# Mutating a nanobody against a DUF6879 protein

The target is a DUF6879 domain-containing protein from Pseudonocardiaceae, possibly one domain of it: MTRLHFAIEDFAALFDTVRRSSWRWECQGFYAIDAGELDSWLAGEAVPSTAEDEAWEEYVRGLRAAGIPFERLRVLADPPTDYERWMLAVTDRSLDIGEDVRWVDRSVVARLGDAPAYDYYIFDDDRVLLLEFDDVKNLTGLVLDDGPDVVARHQRWRDIVWPHAVPHVEMVNARK

The starting binder is a 112-residue nanobody: EVQLVESGGGLVQAGGSLRLSCVASGITGELKIMAWYRQPPGNERDWVATITNKSTNYADSVKGRFTVSRDNAKNTLYLQMNSLEPEDTATYYCWDLEYRIWGQGTLVTVSS

In silico complex, binder last:
Amino acid sequence: MTRLHFAIEDFAALFDTVRRSSWRWECQGFYAIDAGELDSWLAGEAVPSTAEDEAWEEYVRGLRAAGIPFERLRVLADPPTDYERWMLAVTDRSLDIGEDVRWVDRSVVARLGDAPAYDYYIFDDDRVLLLEFDDVKNLTGLVLDDGPDVVARHQRWRDIVWPHAVPHVEMVNARK
Amino acid sequence: EVQLVESGGGLVQAGGSLRLSCVASGITGELKIMAWYRQPPGNERDWVATITNKSTNYADSVKGRFTVSRDNAKNTLYLQMNSLEPEDTATYYCWDLEYRIWGQGTLVTVSS
Repeated sequence: MTRLHFAIEDFAALFDTVRRSSWRWECQGFYAIDAGELDSWLAGEAVPSTAEDEAWEEYVRGLRAAGIPFERLRVLADPPTDYERWMLAVTDRSLDIGEDVRWVDRSVVARLGDAPAYDYYIFDDDRVLLLEFDDVKNLTGLVLDDGPDVVARHQRWRDIVWPHAVPHVEMVNARK
Repeated sequence: EVQLVESGGGLVQAGGSLRLSCVASGITGELKIMAWYRQPPGNERDWVATITNKSTNYADSVKGRFTVSRDNAKNTLYLQMNSLEPEDTATYYCWDLEYRIWGQGTLVTVSS
């Protein structure tokens, strides 16, 4: 088993290793990289695409074309924060490119218990990518771990929480 | 069918240098993420360095003395080891993330 540390610019290279599936747990409630786009959205201003946005879209469309599931679970408060309202508004784009984005109520997560307080991906059901954030929610590091016990523990949380997840379209429709 | 073969190990005096190579064969694609590990006598295998298409990362014990590099056209990973110390004595292994395979290792012995 191995545990490898990566710089944040290695994120794209790590995604390039995915062959069978990807599942993501998002639990920070706010991510600093989104602050500028959130501020522009709250001000009613247009936000142009970046080269990084286009590269991400190309990658995800490629996984969809190859039949590789790309799944993401997001946590939502009731009522949602401004950040969560923004996330709801922009998630249609994620669906358009092939992400399966689902939502779980923060109160449901609390009731289930034992939720990891950190974000992670499960790649190919055989390795976990742990995301490290600082106190102001900047991504500062990545750790890839393929230890069987580590993988099993993170799969266990997915198996507990994913059945409670509501697909984005259904969740948006239920809140109209 | 994919194999990694390390070479370049040997006996060197403290303060000396060695360059290790790891040649990958049987590859049908691009190797994106590779690493060097080492196993000191009687100890577990320790991470040494990782290379991606964007960055290199090093264990604290080797920073500034070791440099990982690669030649993608030759499917070869290198480890340049400078200012070697007796504590660097180990069998050195290369590892590939895509195939999750190890080489057979090459022994480095640093004499005082």

The site combines target strand residues such as L4, F6 and L144, a helix bearing D10, and the charged R19, D126 and R127. The binder's CDR1 loop meets F6, CDR2 meets F6 and D10, and CDR3 reaches L144 and the charged trio, while its framework rests against target T2 and L4. Numbering is sequential along each chain and follows no antibody scheme.

All structures and outcomes here are computed, and none has been verified in the lab. Each variant makes one mutation in the incumbent, the best binder so far.

## What does T to H at position 52 do?

The variant comes out far behind in the prediction. In CDR2, the binder's T52 lies against target F6 and D10 and hydrogen bonds to D10. With the larger histidine, the nanobody cannot be placed reliably, so there are no new contacts to interpret.

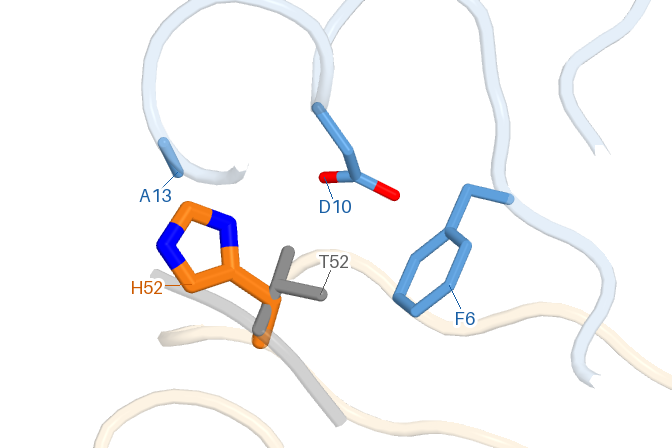
T to H at position 52 beside target F6, D10 and A13, with the old side chain gray, the new one orange and target residues blue. In every panel, a dashed line is a polar contact in that particular model; only those that persist from model to model count as bonds in the text.

## How does I to V at position 33 fare?

It is inferior by the score. This CDR1 residue touches target F6 either way, though valine offers one carbon less, which may loosen the fit. Elsewhere, binder L97 gains target T17, while binder Y37 loses target T2.

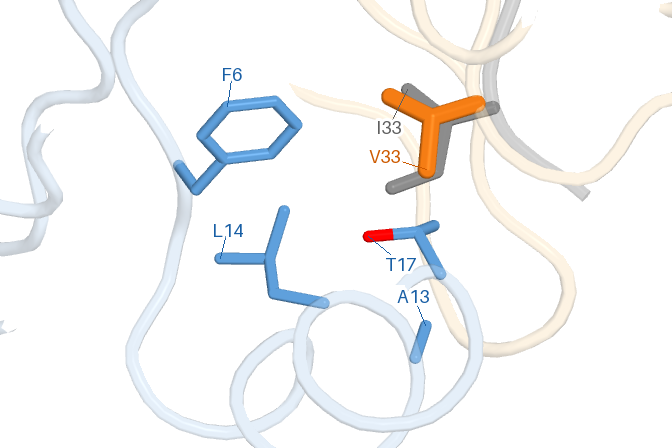
I to V at position 33, with target F6, A13, L14 and T17.

## What about T to K at position 52?

This mutation is predicted to weaken binding greatly. Lysine could in principle pair with target D10, threonine's hydrogen bond partner, but no trustworthy arrangement of the complex emerges. A long side chain may not fit here.

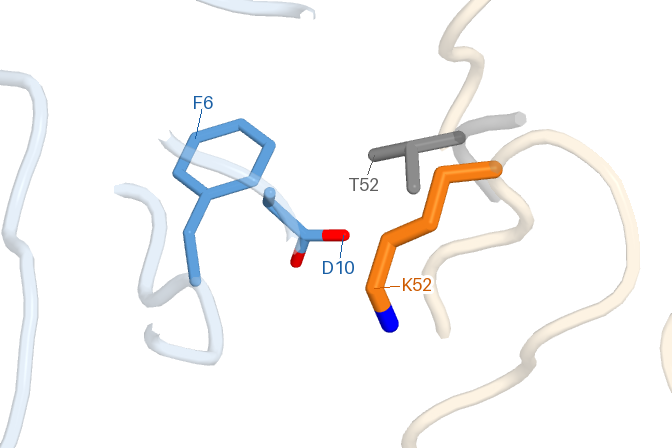
T to K at position 52, with target F6 and D10.

## Does E to Q at position 98 matter?

The prediction is essentially unchanged. The binder's E98, in CDR3, forms a salt bridge with target R19, whereas neutral glutamine only grazes it. That suggests the bridge contributes little.

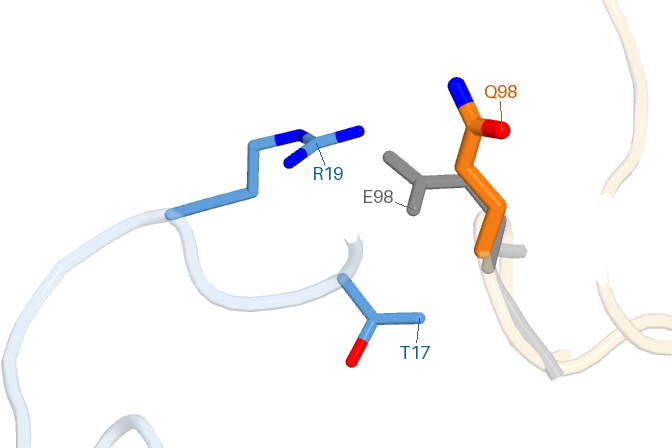
E to Q at position 98, with target T17 and R19.

## What follows from S to K at position 55?

The variant is predicted to bind more weakly. The binder's S55, in CDR2, hydrogen bonds to target D10. Losing that small hydroxyl may be the cost, but the modelled lysine complex is too uncertain to tell.

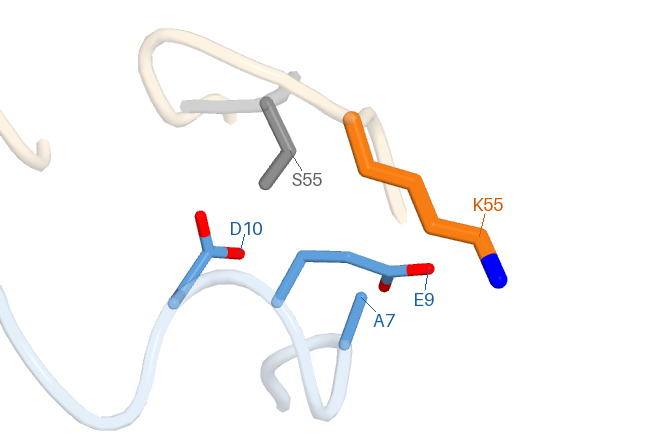
S to K at position 55, with target A7, E9 and D10.

## What does T to Y at position 50 do?

It comes out far ahead in the prediction and replaces the starting design as the incumbent. Threonine at this CDR2 position touches only target F6. Tyrosine lies against L4, F6 and D10, and hydrogen bonds to both D10 and the backbone of target A7. A greasy ring with a polar tip plausibly suits this mixed surface.

The surroundings shift too. Binder I33 and L97 gain target T17, binder T52 trades target F6 for A13, and binder Y37 loses target L4.

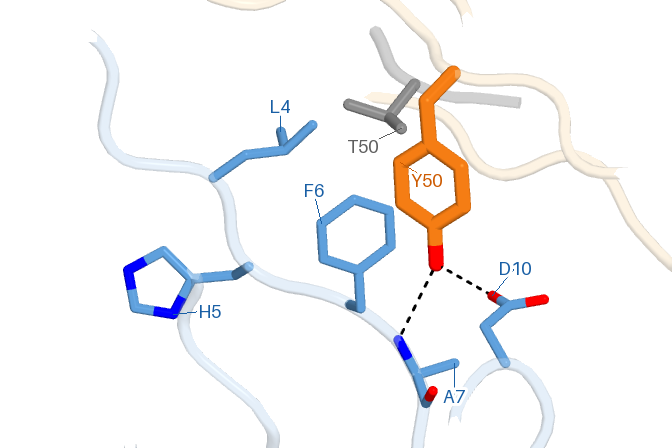
T to Y at position 50, with target L4, H5, F6, A7 and D10.

## How does Y to W at position 50 compare?

Tryptophan is far inferior by the score, so tyrosine stays. It covers target L4, H5 and F6 and hydrogen bonds to the H5 backbone, but gives up the bonds to A7 and D10. Aromatic bulk alone appears insufficient.

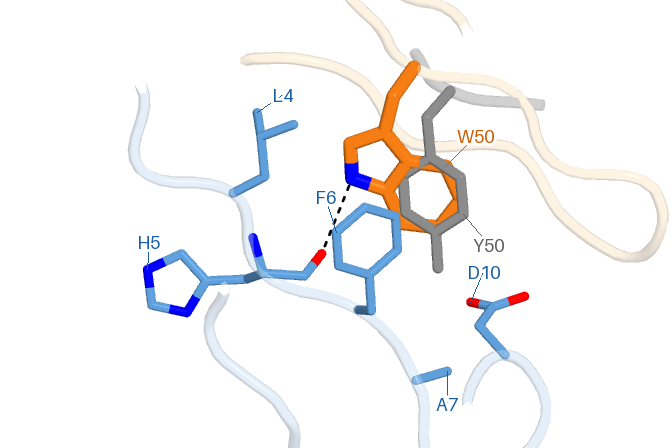
Y to W at position 50, with target L4, H5, F6, A7 and D10.

## What happens with T to Q at position 52?

Binding is predicted to weaken sharply. Both residues touch target A13, but binder S55 loses its hydrogen bond to target D10, and binder I33 loses target T17. The longer side chain may displace its neighbours, even though binder Y37 and W95 gain target L4.

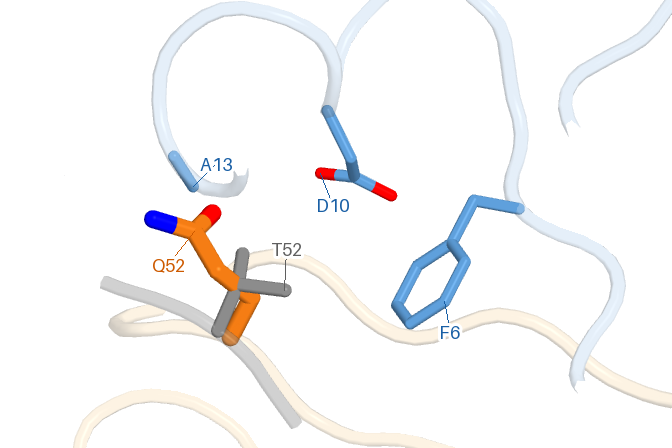
T to Q at position 52, with target F6, D10 and A13.

## Does I to L at position 33 make a difference?

The two are about level by the score, and isoleucine stays. Leucine keeps target L14 and T17 but lets go of F6 and A13. New contacts may compensate: binder L97 reaches F6, and binder K32 hydrogen bonds to the backbone of target D16.

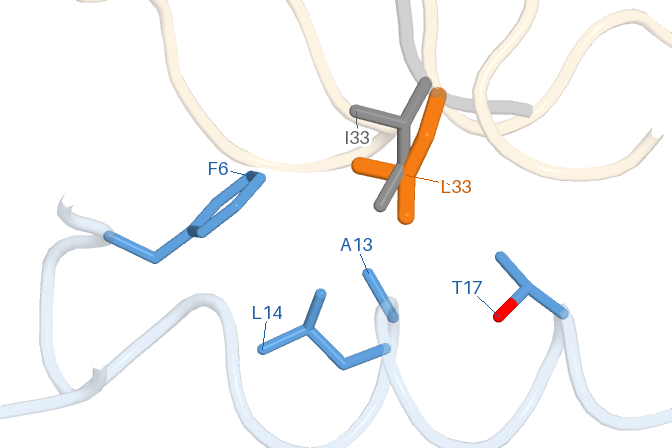
I to L at position 33, with target F6, A13, L14 and T17.

## What about E to D at position 98?

Predicted binding hardly moves, so the incumbent stands. The shorter acid preserves the salt bridge with target R19. Binder K32 no longer sits near that arginine's like charge, with no evident benefit.

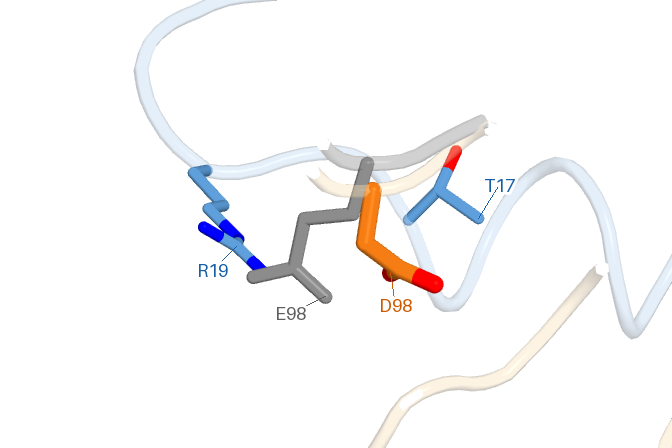
E to D at position 98, with target T17 and R19.

## How does K to N at position 32 fare?

It roughly ties in the prediction and is not kept. The CDR1 lysine rests against target D16 but lies near the positive R19, whereas asparagine touches T17 instead. Removing the charge may remove attraction and repulsion together.

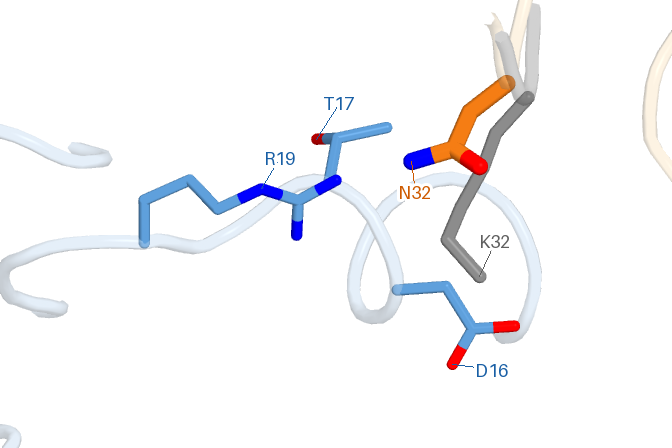
K to N at position 32, with target D16, T17 and R19.

## What comes of R to W at position 100?

The variant is predicted to bind much more weakly. In the incumbent, this CDR3 arginine forms salt bridges with target D126 and D146. Tryptophan contacts target R127, L144 and D146 and hydrogen bonds to D146, but this apparently cannot replace a positive charge between two acids.

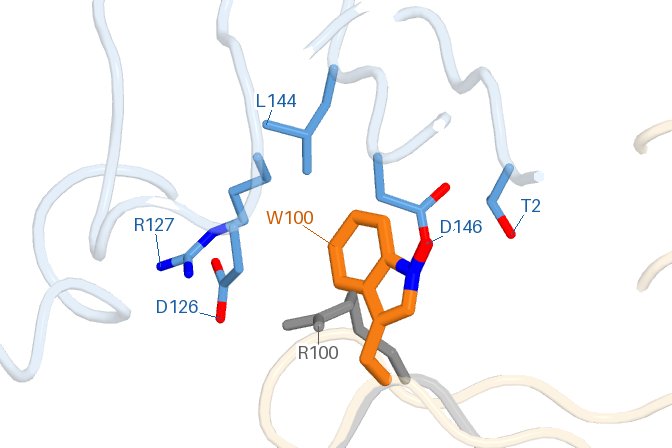
R to W at position 100, with target D126, R127, L144 and D146.

## What does I to F at position 33 change?

The design falls far behind in the prediction. Phenylalanine touches the same target residues as isoleucine, F6, A13, L14 and T17, so its own contacts do not explain the drop. Binder T52 loses A13 and binder L97 loses T17, hinting that the ring props the surfaces apart.

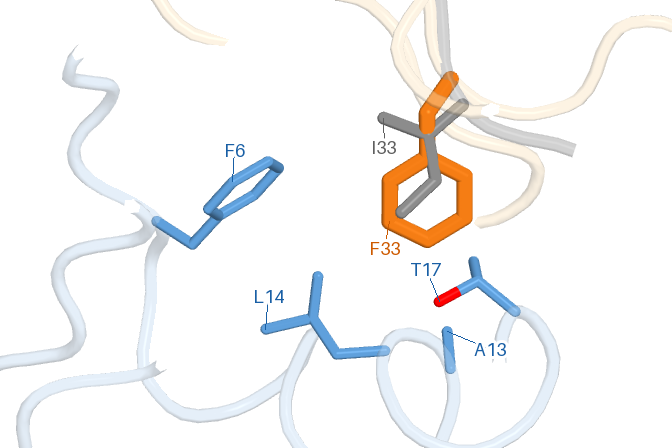
I to F at position 33, with target F6, A13, L14 and T17.

## How does T to R at position 52 turn out?

It is greatly inferior by the score. Arginine forms a salt bridge with target D10, but both it and binder I33 lose target A13. As with histidine, lysine and glutamine, size seems the likely problem, and a complementary charge does not overcome it.

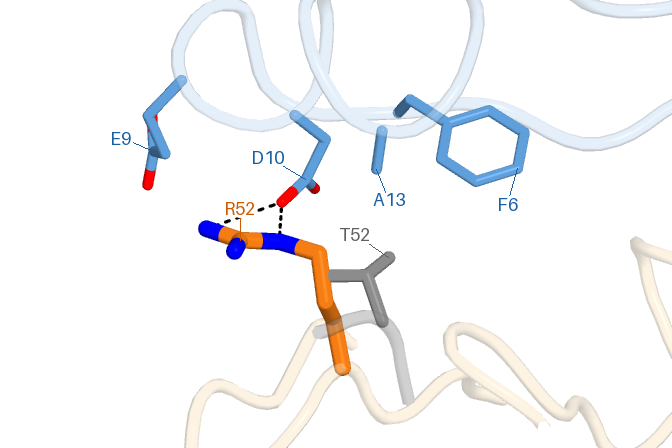
T to R at position 52, with target F6, E9, D10 and A13.

## What happens with K to V at position 54?

The mutation is predicted to strengthen binding and joins Y50 in the incumbent. The CDR2 lysine only brushes target A12, while valine settles against target E9. A compact, branched side chain may fit against the helix more readily than a long, flexible one.

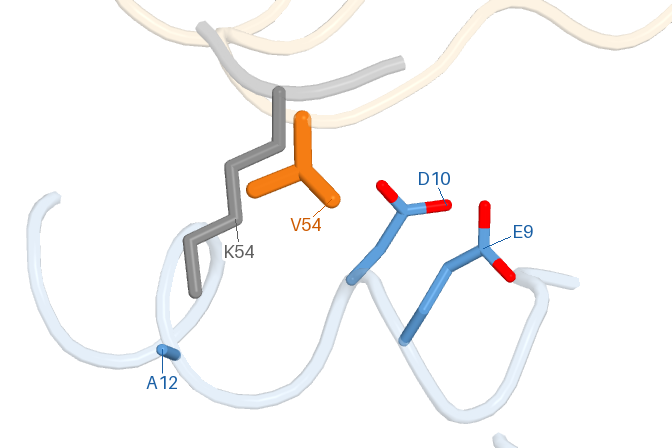
K to V at position 54, with target E9, D10 and A12.

## How does Y to L at position 50 compare?

Leucine comes out far behind the new incumbent in the prediction. It retains target L4 and F6, but has no hydroxyl to bond with A7 or D10. Binder I33 also loses target L14 and T17. Gains elsewhere, including a hydrogen bond from binder N57 to the target H5 backbone, seem too little to compensate.

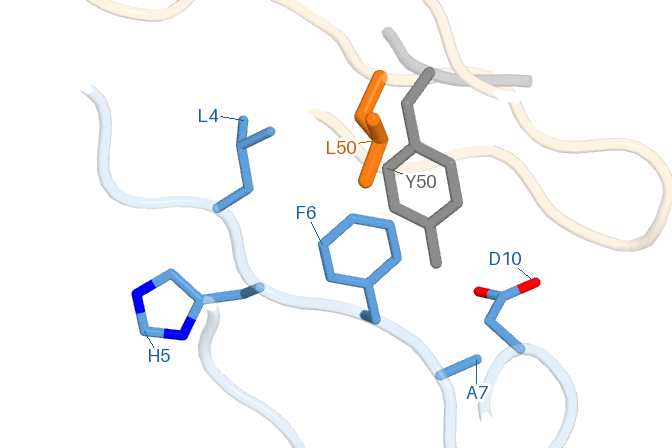
Y to L at position 50, with target L4, H5, F6, A7 and D10.

## What does E to V at position 98 do?

This variant is predicted to bind more tightly and becomes the incumbent. Valine keeps contact with target T17 and drops the salt bridge to R19, while binder K32 gains one with target D16. Since glutamine makes no difference in the starting design, the gain may reflect valine's nonpolar fit against T17 more than the loss of charge.

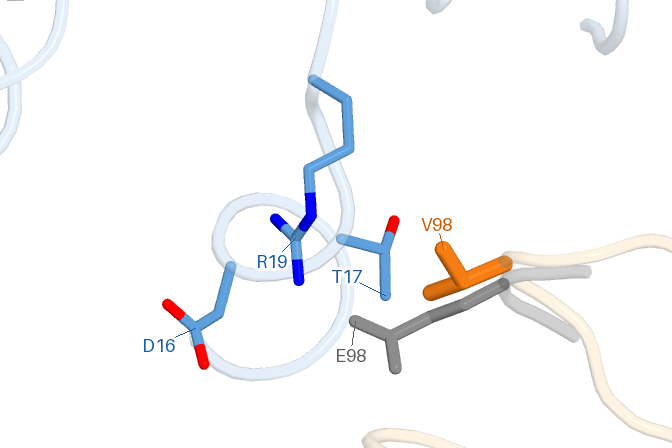
E to V at position 98, with target D16, T17 and R19.

## What this target wants from a binder

The best design is far superior to the start by the score, and its interface is predicted with confidence. It combines T to Y at position 50, K to V at position 54 and E to V at position 98.

Its sequence is: EVQLVESGGGLVQAGGSLRLSCVASGITGELKIMAWYRQPPGNERDWVAYITNVSTNYADSVKGRFTVSRDNAKNTLYLQMNSLEPEDTATYYCWDLVYRIWGQGTLVTVSS

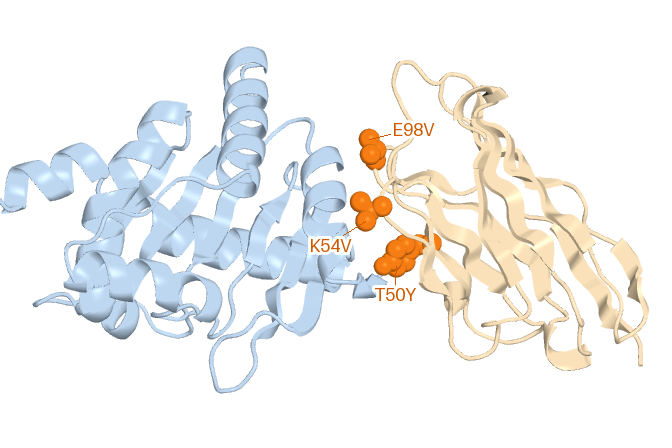
The final complex, with the target pale blue, the binder pale orange and the side chains that differ from the start as orange spheres.

Above all, the predictions favor tyrosine at binder position 50, where it covers target L4 and F6 while hydrogen bonding to D10 and the A7 backbone. Neither tryptophan nor leucine substitutes for it. Nearby, they favor the binder's small hydroxyl-bearing T52 and S55 facing D10, and every larger residue tried at either position does worse.

Binder position 33 suits a medium aliphatic side chain, isoleucine or leucine, against the target helix; valine appears too small and phenylalanine too bulky. Position 100 favors arginine over tryptophan beside target D126 and D146. Valine is preferred at positions 54 and 98, while position 32 tolerates lysine or asparagine.

The predictions argue against adding bulk around target D10 just to make a charge pair, and against treating all salt bridges alike: those of binder R100 appear important, while the one to target R19 appears dispensable.